# Reading a Mixed Surface: A Nanobody Against a LexA Family Protein

The target is a LexA family protein from an unclassified Polynucleobacter, a relative of the repressor that controls the bacterial DNA-damage response. The site poses a mixed chemical problem. Strand residues Leu79, Val81, Val86 and Trp109 offer a greasy surface, while the surrounding loops carry positive charge at Lys59 and Lys61, negative charge at Asp101, Glu104 and Asp107, and exposed backbone. A binder must satisfy all three.

The binder is a nanobody, a single antibody domain that reaches its target through three loops, CDR1 to CDR3. Both chains are numbered sequentially from their first residue. Every structure and every verdict on binding below is computed, not measured in a laboratory.

Target sequence: MTNTLNPDFSSHIFEQHFDIDGFLIANKAATYFFRVGSNAMAQAGINSGDRLVVDRSIKAKNRDTVVAVHEGQFLVRRLHVSNGRVELAAESEGYPLISLDSDEQLDIWGVVVGLVRKL

Starting nanobody, the first baseline: QVQLVESGGGSVQAGGSLRLSCAASGQTSSLRAFGWFRQAPGKEREGVAALYRNEDSTYYADSVKGRFTVSLDNAKNTVYLQMNSLKPEDTALYYCAAVPVTNIDPGSPDYYAYWGQGTQVTVSA

Co-folded model of the target and the binder:
């Protein structure tokens, strides 16, 4: 704070009315909330217990955070796609890179567009 | 491996129609997305249309919406591009592409694993 009587708002804006749903949800019919069960994305700021806002109407791009299905399990990972090669990367140590062979398929369930954490 | 073979290209006058076919063979059961791309002389390869196996959703570039229709015959593993109301600017080498990933962004050629050799479409004024 620069002044206890007159706070500096130059880098911060107070909002009395903020529509959380409207901010986080572009396509309500395709939006789901995913509870994070691991610390695989901890270095991306996604912690176990967080709720992810997942949009199933968005097509994934390289470097998106996605919810994917791999070996019958839902995972939250960084998507890397180049030259048709697909990798699911954790952003935390201790989680191996998941690389798919050309004969394997990957179900990208949805794209993470937001995060909700109650403090 | 997967092989993709395009056919149906040719020359047509503006306002005409063509139907491109792309037959997929080999280990095709893993393929989840199919796309049509085109490359005109001196330009980068661009996405034209795409669809996803077992989904009703399709993708079209703005320049072809309402004129082109992409479809898939699952029994024949053949993807089609119906091109109506053709314009000289549609002149290009058209490529079929495929990838074994659901819900990938369809417009970037970098995302596709398998490619055909292309079929030429020429639209005269």
């Amino acid at each position: 704070m620069t002044n206890t009587l007159n706070p500096d708002f130059s880098s911060h804006i107070f909002e009395q009315h903020f529509d959380i749903d409207g901010f986080l949800i572009a396509n309500k019919a395709a939006t789901y909330f995913f509870r994070v069960g691991s610390n695989a994305m901890a270095q991306a700021g996604i912690n176990s217990g967080d709720r992810l806002v997942v949009d199933r109407s968005i097509k994934a791009k390289n470097r998106d955070t996605v919810v994917a299905v791999h070996e019958g399990q839902f995972l939250v990972r960084r998507l890397h796609v180049s030259n048709g090669r697909v990798e699911l990367a954790a952003e935390s140590e201790g989680y191996p890179l998941i690389s798919l062979d050309s004969d394997e398929q990957l179900d990208i369930w949805g794209v993470v567009v937001g995060l909700v954490r109650k403090l | 491996q997967v092989q993709l073979v395009e056919s149906g290209g040719g020359s047509v006058q503006a306002g005409g129609s063509l139907r491109l076919s792309c037959a997929a063979s080999g280990q095709t059961s893993s393929l989840r997305a199919f796309g049509w791309f085109r490359q005109a002389p001196g330009k980068e390869r661009e996405g034209v249309a795409a669809l996803y196996r077992n989904e009703d959703s399709t993708y079209y570039a703005d320049s072809v919406k309402g004129r082109f229709t992409v479809s898939l015959d699952n029994a024949k593993n053949t993807v089609y591009l119906q091109m109506n109301s053709l314009k000289p600017e549609d002149t290009a080498l058209y490529y079929c592409a495929a990838v074994p990933v659901t819900n990938i962004d369809p417009g970037s050629p970098d995302y596709y694993a398998y490619w055909g050799q292309g079929t030429q479409v020429t639209v005269s004024a």

## 1. Ser30→Tyr, Arg32→Gly and Val101→Met

Our calculations indicate that Ser30→Tyr and Arg32→Gly in CDR1, with Val101→Met in CDR3, are together neutral toward complex formation with the target. The baseline stays. Tyr30 gains a hydrogen bond to the backbone of target Ser102, where Ser30 makes only slight contact. Gly32 gives up the arginine's hydrogen bond to target Gln105. Met101 keeps target Val86 and Leu106 but exchanges Ile108 for Val81. Gains and losses plausibly cancel.

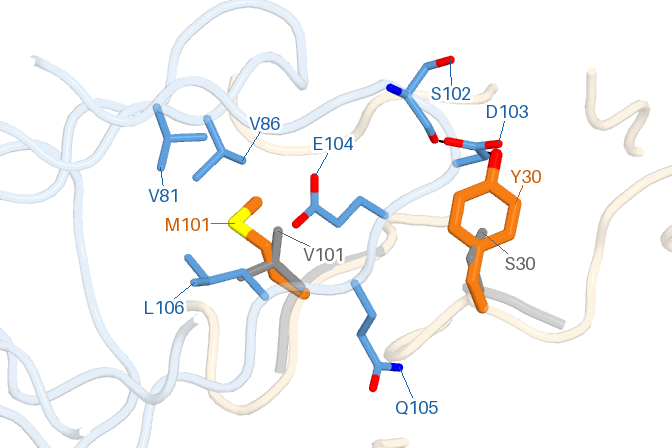
Val101→Met and Ser30→Tyr, old side chains in gray and new ones in orange, beside target residues Val81, Val86, Ser102, Asp103, Glu104, Gln105 and Leu106 in blue. The close-ups each come from a single predicted structure, whose polar contacts are dashed; the discussion ignores those that don't recur across predictions.

## 2. Ser57→Asn, Asn103→Asp and Pro106→Ile

Under Ser57→Asn in CDR2 with Asn103→Asp and Pro106→Ile in CDR3, binding to the target is predicted to be worse, so the baseline stays. In that baseline, the Asn103 side chain hydrogen-bonds to target Lys59 and to the backbone of Ile108, while its own backbone pairs with Ala60. Pro106 packs against Lys59, and Ser57 lies at the edge of the same lysine. The variant's modelled placement is too uncertain to show what replaces these contacts, and the three swaps cannot be judged separately.

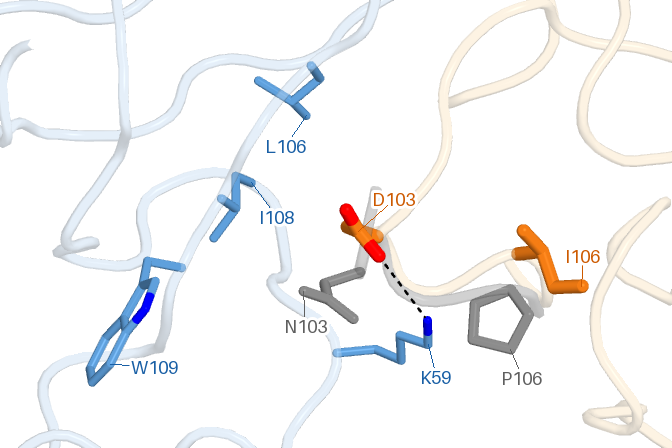
Asn103→Asp and Pro106→Ile near target residues Lys59, Leu106, Ile108 and Trp109.

## 3. Asn103→Glu

Predicted affinity annotation (Asn103→Glu): decline from the baseline, which is kept. This swap stands alone, so the loss belongs to it. The baseline asparagine serves target Lys59, Ala60 and Ile108 at once. Glutamate is longer and negatively charged, and probably fits this shared role less well, even with a lysine nearby. The model settles on no reliable placement, so the fate of each contact remains unknown.

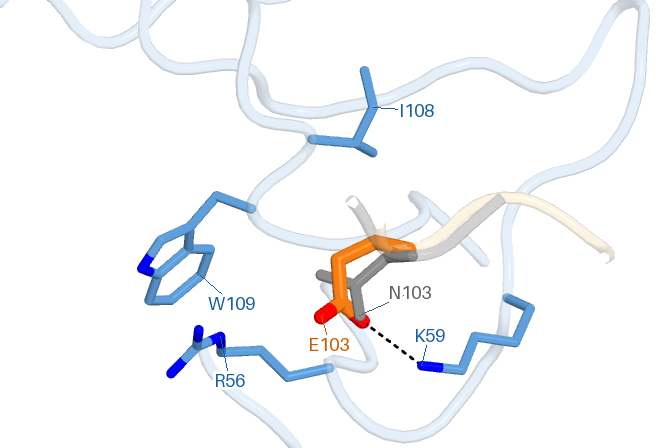
Asn103→Glu near target residues Arg56, Lys59, Ile108 and Trp109.

## 4. Ser30→Gly, Pro100→Leu and Tyr114→Thr

Predicted binding strength for the variant with Ser30→Gly in CDR1 and Pro100→Leu and Tyr114→Thr in CDR3 seems lower than for the baseline, which remains in place. Pro100 begins as a backbone partner of target Leu106, and the Tyr114 side chain hydrogen-bonds to the backbone of Ser102. Threonine is much smaller than tyrosine and may not span the same distance. With no dependable pose for the variant, the loss cannot be assigned to any one swap.

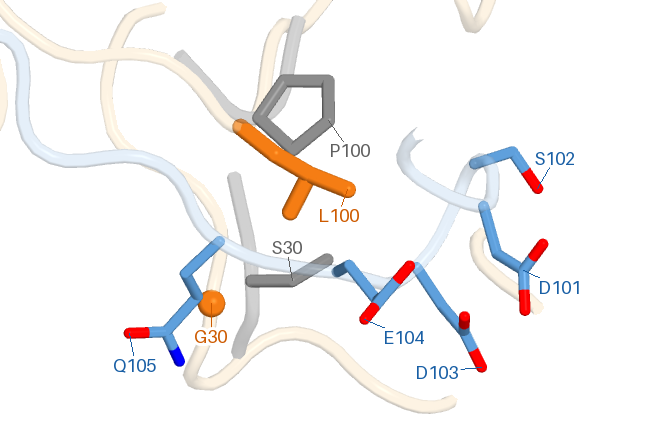
Pro100→Leu and Ser30→Gly near target residues Asp101, Ser102, Asp103, Glu104 and Gln105.

## 5. Thr102→Ser

Our calculations indicate that Thr102→Ser, in CDR3, strongly favors complex formation with the target. The variant becomes the new baseline, and the large gain belongs to this single swap. Ser102 keeps its backbone pairing with target Leu106 and its side-chain hydrogen bond to the backbone of Ile108, but gives up threonine's packing on Asp107. Binder Arg32 now forms a salt bridge with that aspartate. Perhaps the smaller side chain leaves the arginine more room.

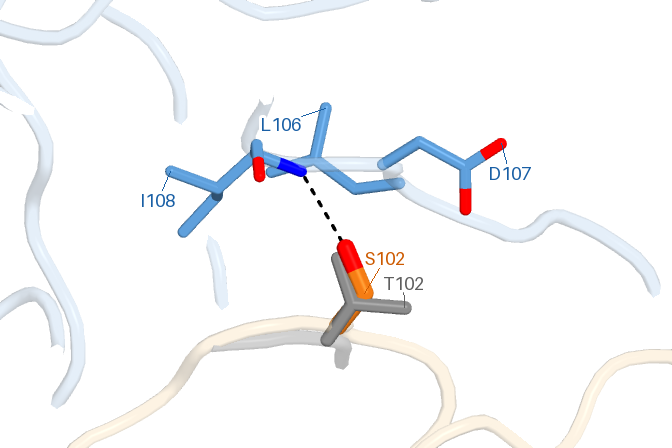
Thr102→Ser near target residues Leu106, Asp107 and Ile108.

## 6. Asp110→Ala and Tyr111→Thr

Under Asp110→Ala and Tyr111→Thr, both in CDR3, binding to the target is predicted to be worse, and the baseline is unchanged. Its Asp110 side chain hydrogen-bonds to target Ser82 and to the backbone of Asn83; Ala110 keeps only the backbone pairing with Asn83 and Gly84. Tyr111 packs on Lys61, Asn62 and Val81, whereas Thr111 just grazes Val81 and Gly84. The likely cause is lost side-chain contact, though the share due to each swap is unresolved.

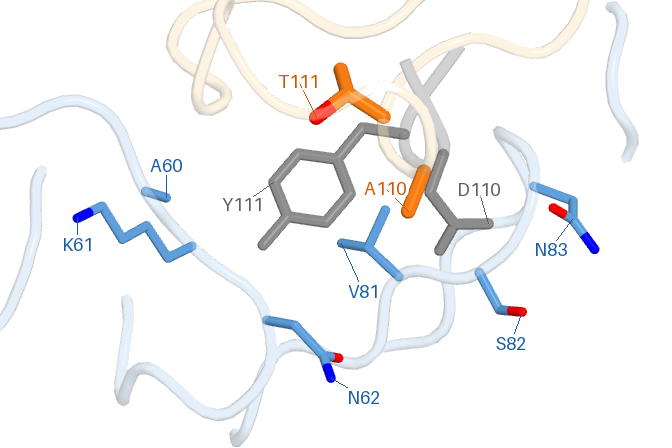
Asp110→Ala and Tyr111→Thr near target residues Ala60, Lys61, Asn62, Val81, Ser82 and Asn83.

## 7. Tyr52→Phe and Ala113→Phe

Predicted affinity annotation (Tyr52→Phe in CDR2, Ala113→Phe in CDR3): decline from the baseline, which stays. Phe52 still packs on target Lys59, as the tyrosine does. Phe113 reaches further than alanine, touching Gly84, Arg85, Val86 and Leu100. Meanwhile, binder Asp110 loses its hydrogen bonds to Ser82 and Asn83. The larger ring at 113 may disturb that neighboring network, but the pair is not tested apart.

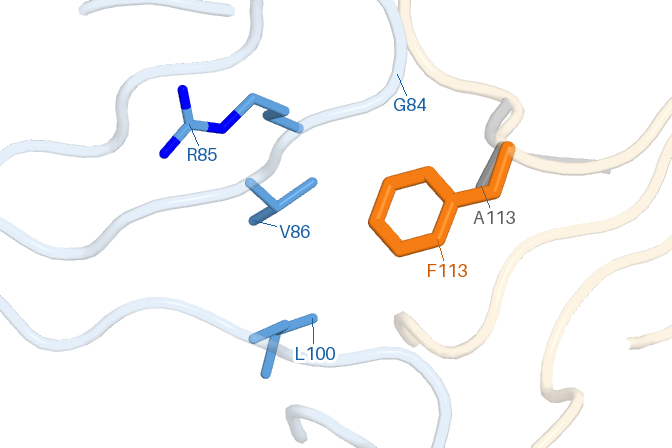
Ala113→Phe near target residues Gly84, Arg85, Val86 and Leu100.

## 8. Arg32→Ser, Asn103→Ser and Ile104→Trp

Predicted binding strength for the variant with Arg32→Ser in CDR1 and Asn103→Ser and Ile104→Trp in CDR3 seems far lower than for the baseline, which is retained. The swaps remove the arginine that bridges to target Asp107, shorten the asparagine that serves Lys59 and Ile108, and put a bulky ring where isoleucine packs on Ala60. Any of these could plausibly hurt. The variant has no trustworthy pose, so the contacts cannot rank them.

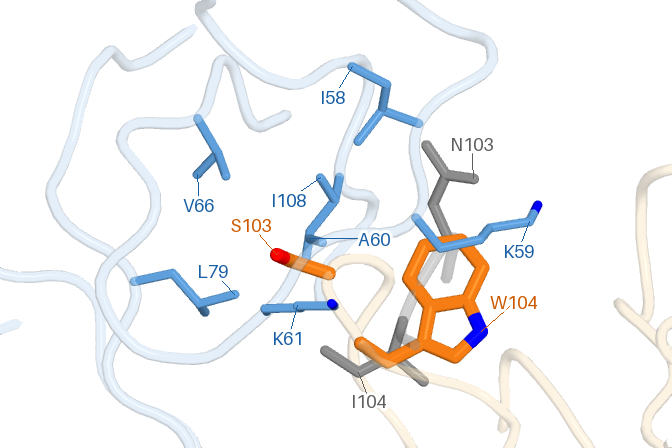
Asn103→Ser and Ile104→Trp, with the variant laid onto the earlier design's pose, near target residues Ile58, Lys59, Ala60, Lys61, Val66, Leu79 and Ile108.

## 9. Tyr52→Glu, Asp105→Ser and Tyr112→Ile

Our calculations indicate that Tyr52→Glu in CDR2, with Asp105→Ser and Tyr112→Ile in CDR3, disfavors complex formation with the target. The baseline stays. Glu52 exchanges the tyrosine's packing on target Lys59 for a salt bridge to it. Ser105 keeps the backbone pairing with Ala60 but loses aspartate's contact with Lys61. Ile112, like Tyr112, is marginal. One new charge pair evidently does not offset the other changes, though no single swap can be blamed.

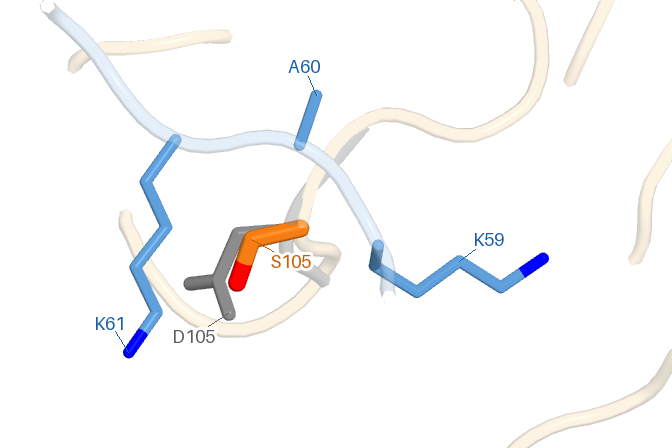
Asp105→Ser near target residues Lys59, Ala60 and Lys61.

## 10. Asp105→Glu, Tyr111→Asn and Ala113→Arg

Under Asp105→Glu, Tyr111→Asn and Ala113→Arg, all in CDR3, binding to the target is predicted to be better, and this variant becomes the baseline. Glu105 keeps the backbone pairing with target Ala60 and now packs on both Lys59 and Lys61. Asn111 retains only Val81 from the tyrosine's contacts. Arg113 hydrogen-bonds to the backbone of Gly84 and Ser102, despite lying near the like-charged Arg85. The longer, polar side chains at 105 and 113 may repay what 111 gives up, but the credit is shared.

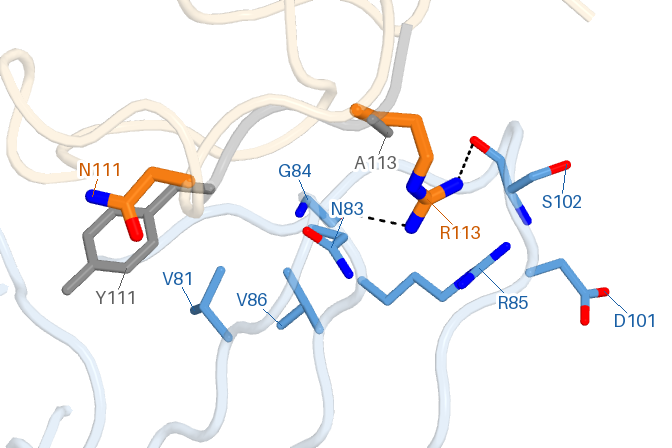
Ala113→Arg and Tyr111→Asn near target residues Val81, Asn83, Gly84, Arg85, Val86, Asp101 and Ser102.

## 11. Ala33→Leu, Asn54→Arg and Val101→Phe

Predicted affinity annotation (Ala33→Leu in CDR1, Asn54→Arg in CDR2, Val101→Phe in CDR3): improvement over the baseline, so this variant takes its place. Neither 33 nor 54 has a steady target contact before or after. Phe101 keeps target Val86 and Leu106, leaves Ile108, and spreads over Leu100, Asp101, Ser102 and Asp103 as the whole pose shifts. Arg32 loses its hydrogen bond to Gln105. The broader aromatic surface may help, but the contacts do not reveal what the other two swaps contribute.

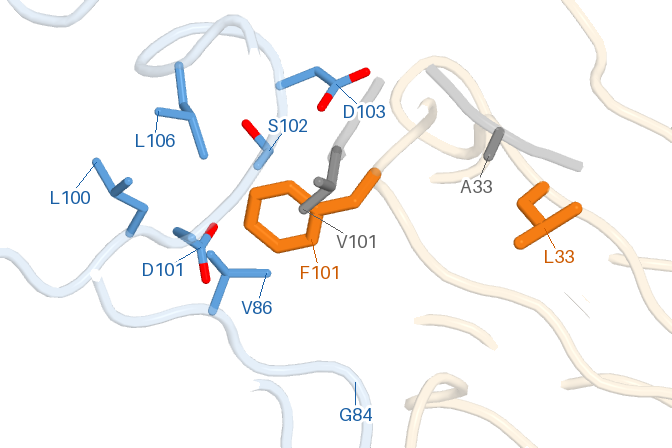
Val101→Phe and Ala33→Leu near target residues Gly84, Val86, Leu100, Asp101, Ser102, Asp103 and Leu106.

## 12. Tyr52→Phe and Phe101→Val

Predicted binding strength for the variant with Tyr52→Phe in CDR2 and Phe101→Val in CDR3 seems higher than for the baseline, and the variant is carried forward. Phe52 again packs on target Lys59, as tyrosine does. Val101 gives up the contacts with Asp101, Ser102 and Asp103, keeps Val86, Leu100 and Leu106, and regains Ile108. The pose shifts once more, and Arg32 recovers its hydrogen bond to Gln105. The compact valine may suit this greasy patch better in the present setting, but Phe52 could also contribute.

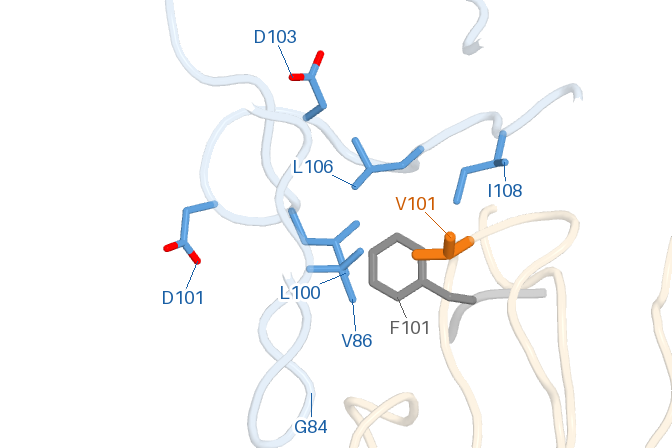
Phe101→Val near target residues Gly84, Val86, Leu100, Asp101, Asp103, Leu106 and Ile108.

## 13. Asn103→His and Ile104→Val

Our calculations indicate that Asn103→His and Ile104→Val, neighbors in CDR3, strongly disfavor complex formation with the target. The baseline remains. His103 preserves the backbone pairing with target Ala60, but its side chain turns to the backbone of Arg56 and Ile58, abandoning the hydrogen bonds to Lys59 and the Ile108 backbone. Val104 loses isoleucine's packing on Val86. The lost asparagine contacts are a reasonable explanation, with the smaller residue at 104 a possible accomplice.

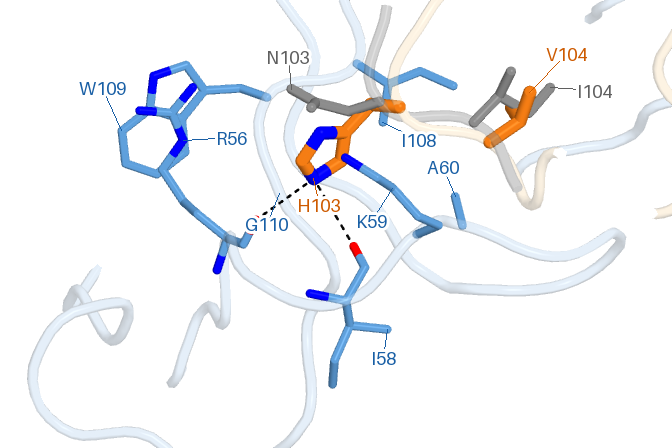
Asn103→His and Ile104→Val near target residues Arg56, Ile58, Lys59, Ala60, Ile108, Trp109 and Gly110.

## 14. Asn111→Phe

Under Asn111→Phe, in CDR3, binding to the target is predicted to be far worse, and the baseline stands. The swap is tested alone. Phe111 touches more of the target than asparagine does, adding Lys61 and Leu79 to Val81. Elsewhere, Ser102 loses its hydrogen bond to the Ile108 backbone and Ile104 loses Val86. The bulky ring may gain its local contact at the expense of the rest of the loop.

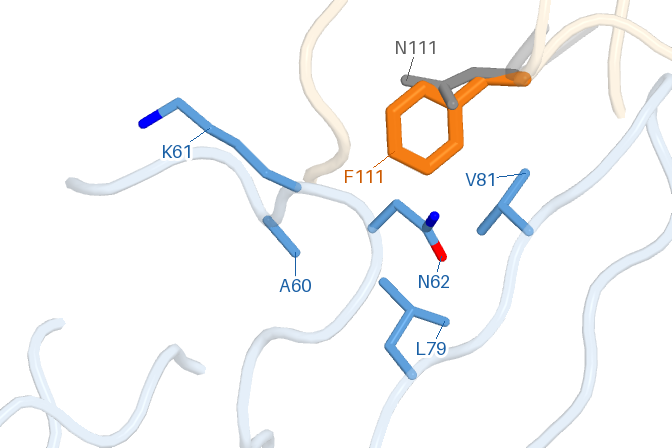
Asn111→Phe near target residues Ala60, Lys61, Asn62, Leu79 and Val81.

## 15. Phe34→Leu, Val99→Gly and Pro100→Leu

Predicted affinity annotation (Phe34→Leu in CDR1, Val99→Gly and Pro100→Leu in CDR3): decline from the baseline, which is kept. Position 34 has no steady target contact either way, and Val99 has only a faint one, which glycine loses. Leu100 keeps the backbone pairing with target Leu106 but moves its packing from Leu100 and Gln105 to Ser102 and Glu104. Placing a greasy side chain beside polar residues may be unfavorable, though the three swaps remain entangled.

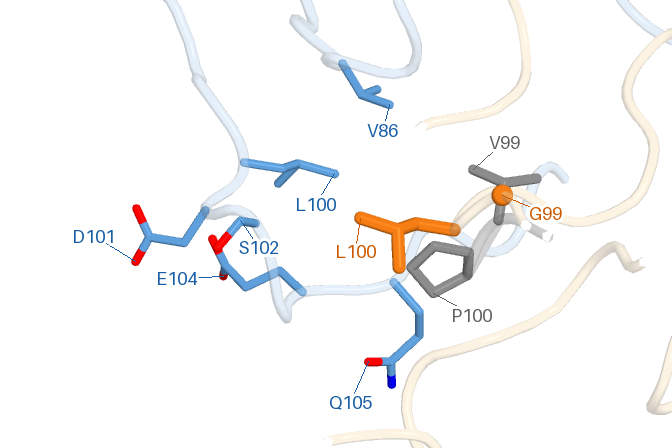
Pro100→Leu and Val99→Gly near target residues Val86, Leu100, Asp101, Ser102, Glu104 and Gln105.

## 16. Val101→Trp, Ile104→Met and Asn111→Ile

Predicted binding strength for the variant with Val101→Trp, Ile104→Met and Asn111→Ile, all in CDR3, seems far lower than for the baseline, which is unchanged. Trp101 keeps target Val86 and Leu106 but loses Leu100 and Ile108. Met104 moves from Val86 to Leu79, Val81 and Leu106, while Ile111 still packs on Val81. Pro100 also loses its packing on Leu100 and Gln105. Tryptophan's bulk may displace its surroundings, but the contacts cannot separate the three effects.

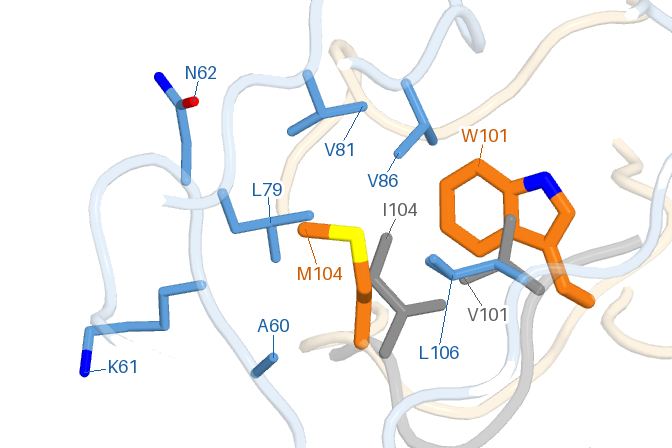
Val101→Trp and Ile104→Met near target residues Ala60, Lys61, Asn62, Leu79, Val81, Val86 and Leu106.

## The overall best design

The best design is the variant from section 12, predicted to bind far better than the starting nanobody. It differs by Ala33→Leu, Tyr52→Phe, Asn54→Arg, Thr102→Ser, Asp105→Glu, Tyr111→Asn and Ala113→Arg.

Final nanobody: QVQLVESGGGSVQAGGSLRLSCAASGQTSSLRLFGWFRQAPGKEREGVAALFRREDSTYYADSVKGRFTVSLDNAKNTVYLQMNSLKPEDTALYYCAAVPVSNIEPGSPDNYRYWGQGTQVTVSA

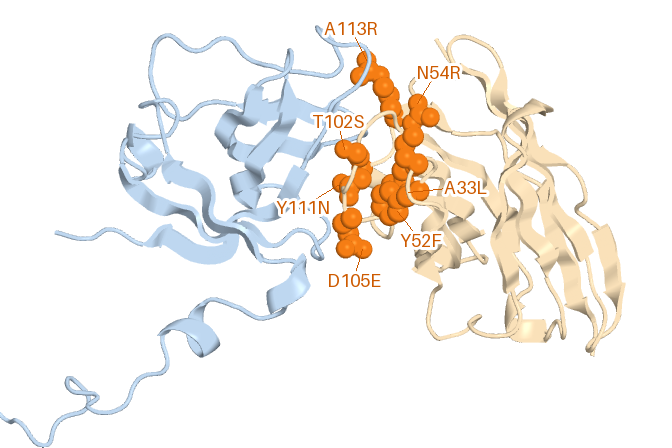
The whole final complex, with the target in pale blue, the binder in pale orange, and side chains that differ from the start shown as orange spheres.

## What this target wants from a binder

The predictions favor a CDR3 that combines compact greasy side chains with precise polar ones. Binder position 102 prefers serine to threonine, a clear result because that swap is tested alone. Position 103 favors asparagine, which links target Lys59, Ala60 and Ile108: glutamate loses alone, and aspartate, serine and histidine lose in company.

For the greasy patch around target Val86, valine at 101 serves the best design. Phenylalanine also appears in an improving variant, methionine in a level one, and tryptophan in a much weaker one. Isoleucine at 104 is the safest choice, since tryptophan, valine and methionine all accompany large losses, though never alone.

Near target Lys59 and Lys61, the predictions favor an acid at 105, with glutamate in the best design, and an aromatic ring at 52. Arginine at 113 suits the edge near target Gly84 and, in the final model, forms a salt bridge with Asp101. Proline at 100 looks worth keeping, because leucine accompanies a loss both times it appears.

The main thing to avoid is bulk added for its own sake. In the best design's setting, phenylalanine at 111 makes more local contact than asparagine yet is predicted to bind far worse. A swap here is best judged by whether the whole loop keeps its contacts, not by how much one new side chain touches.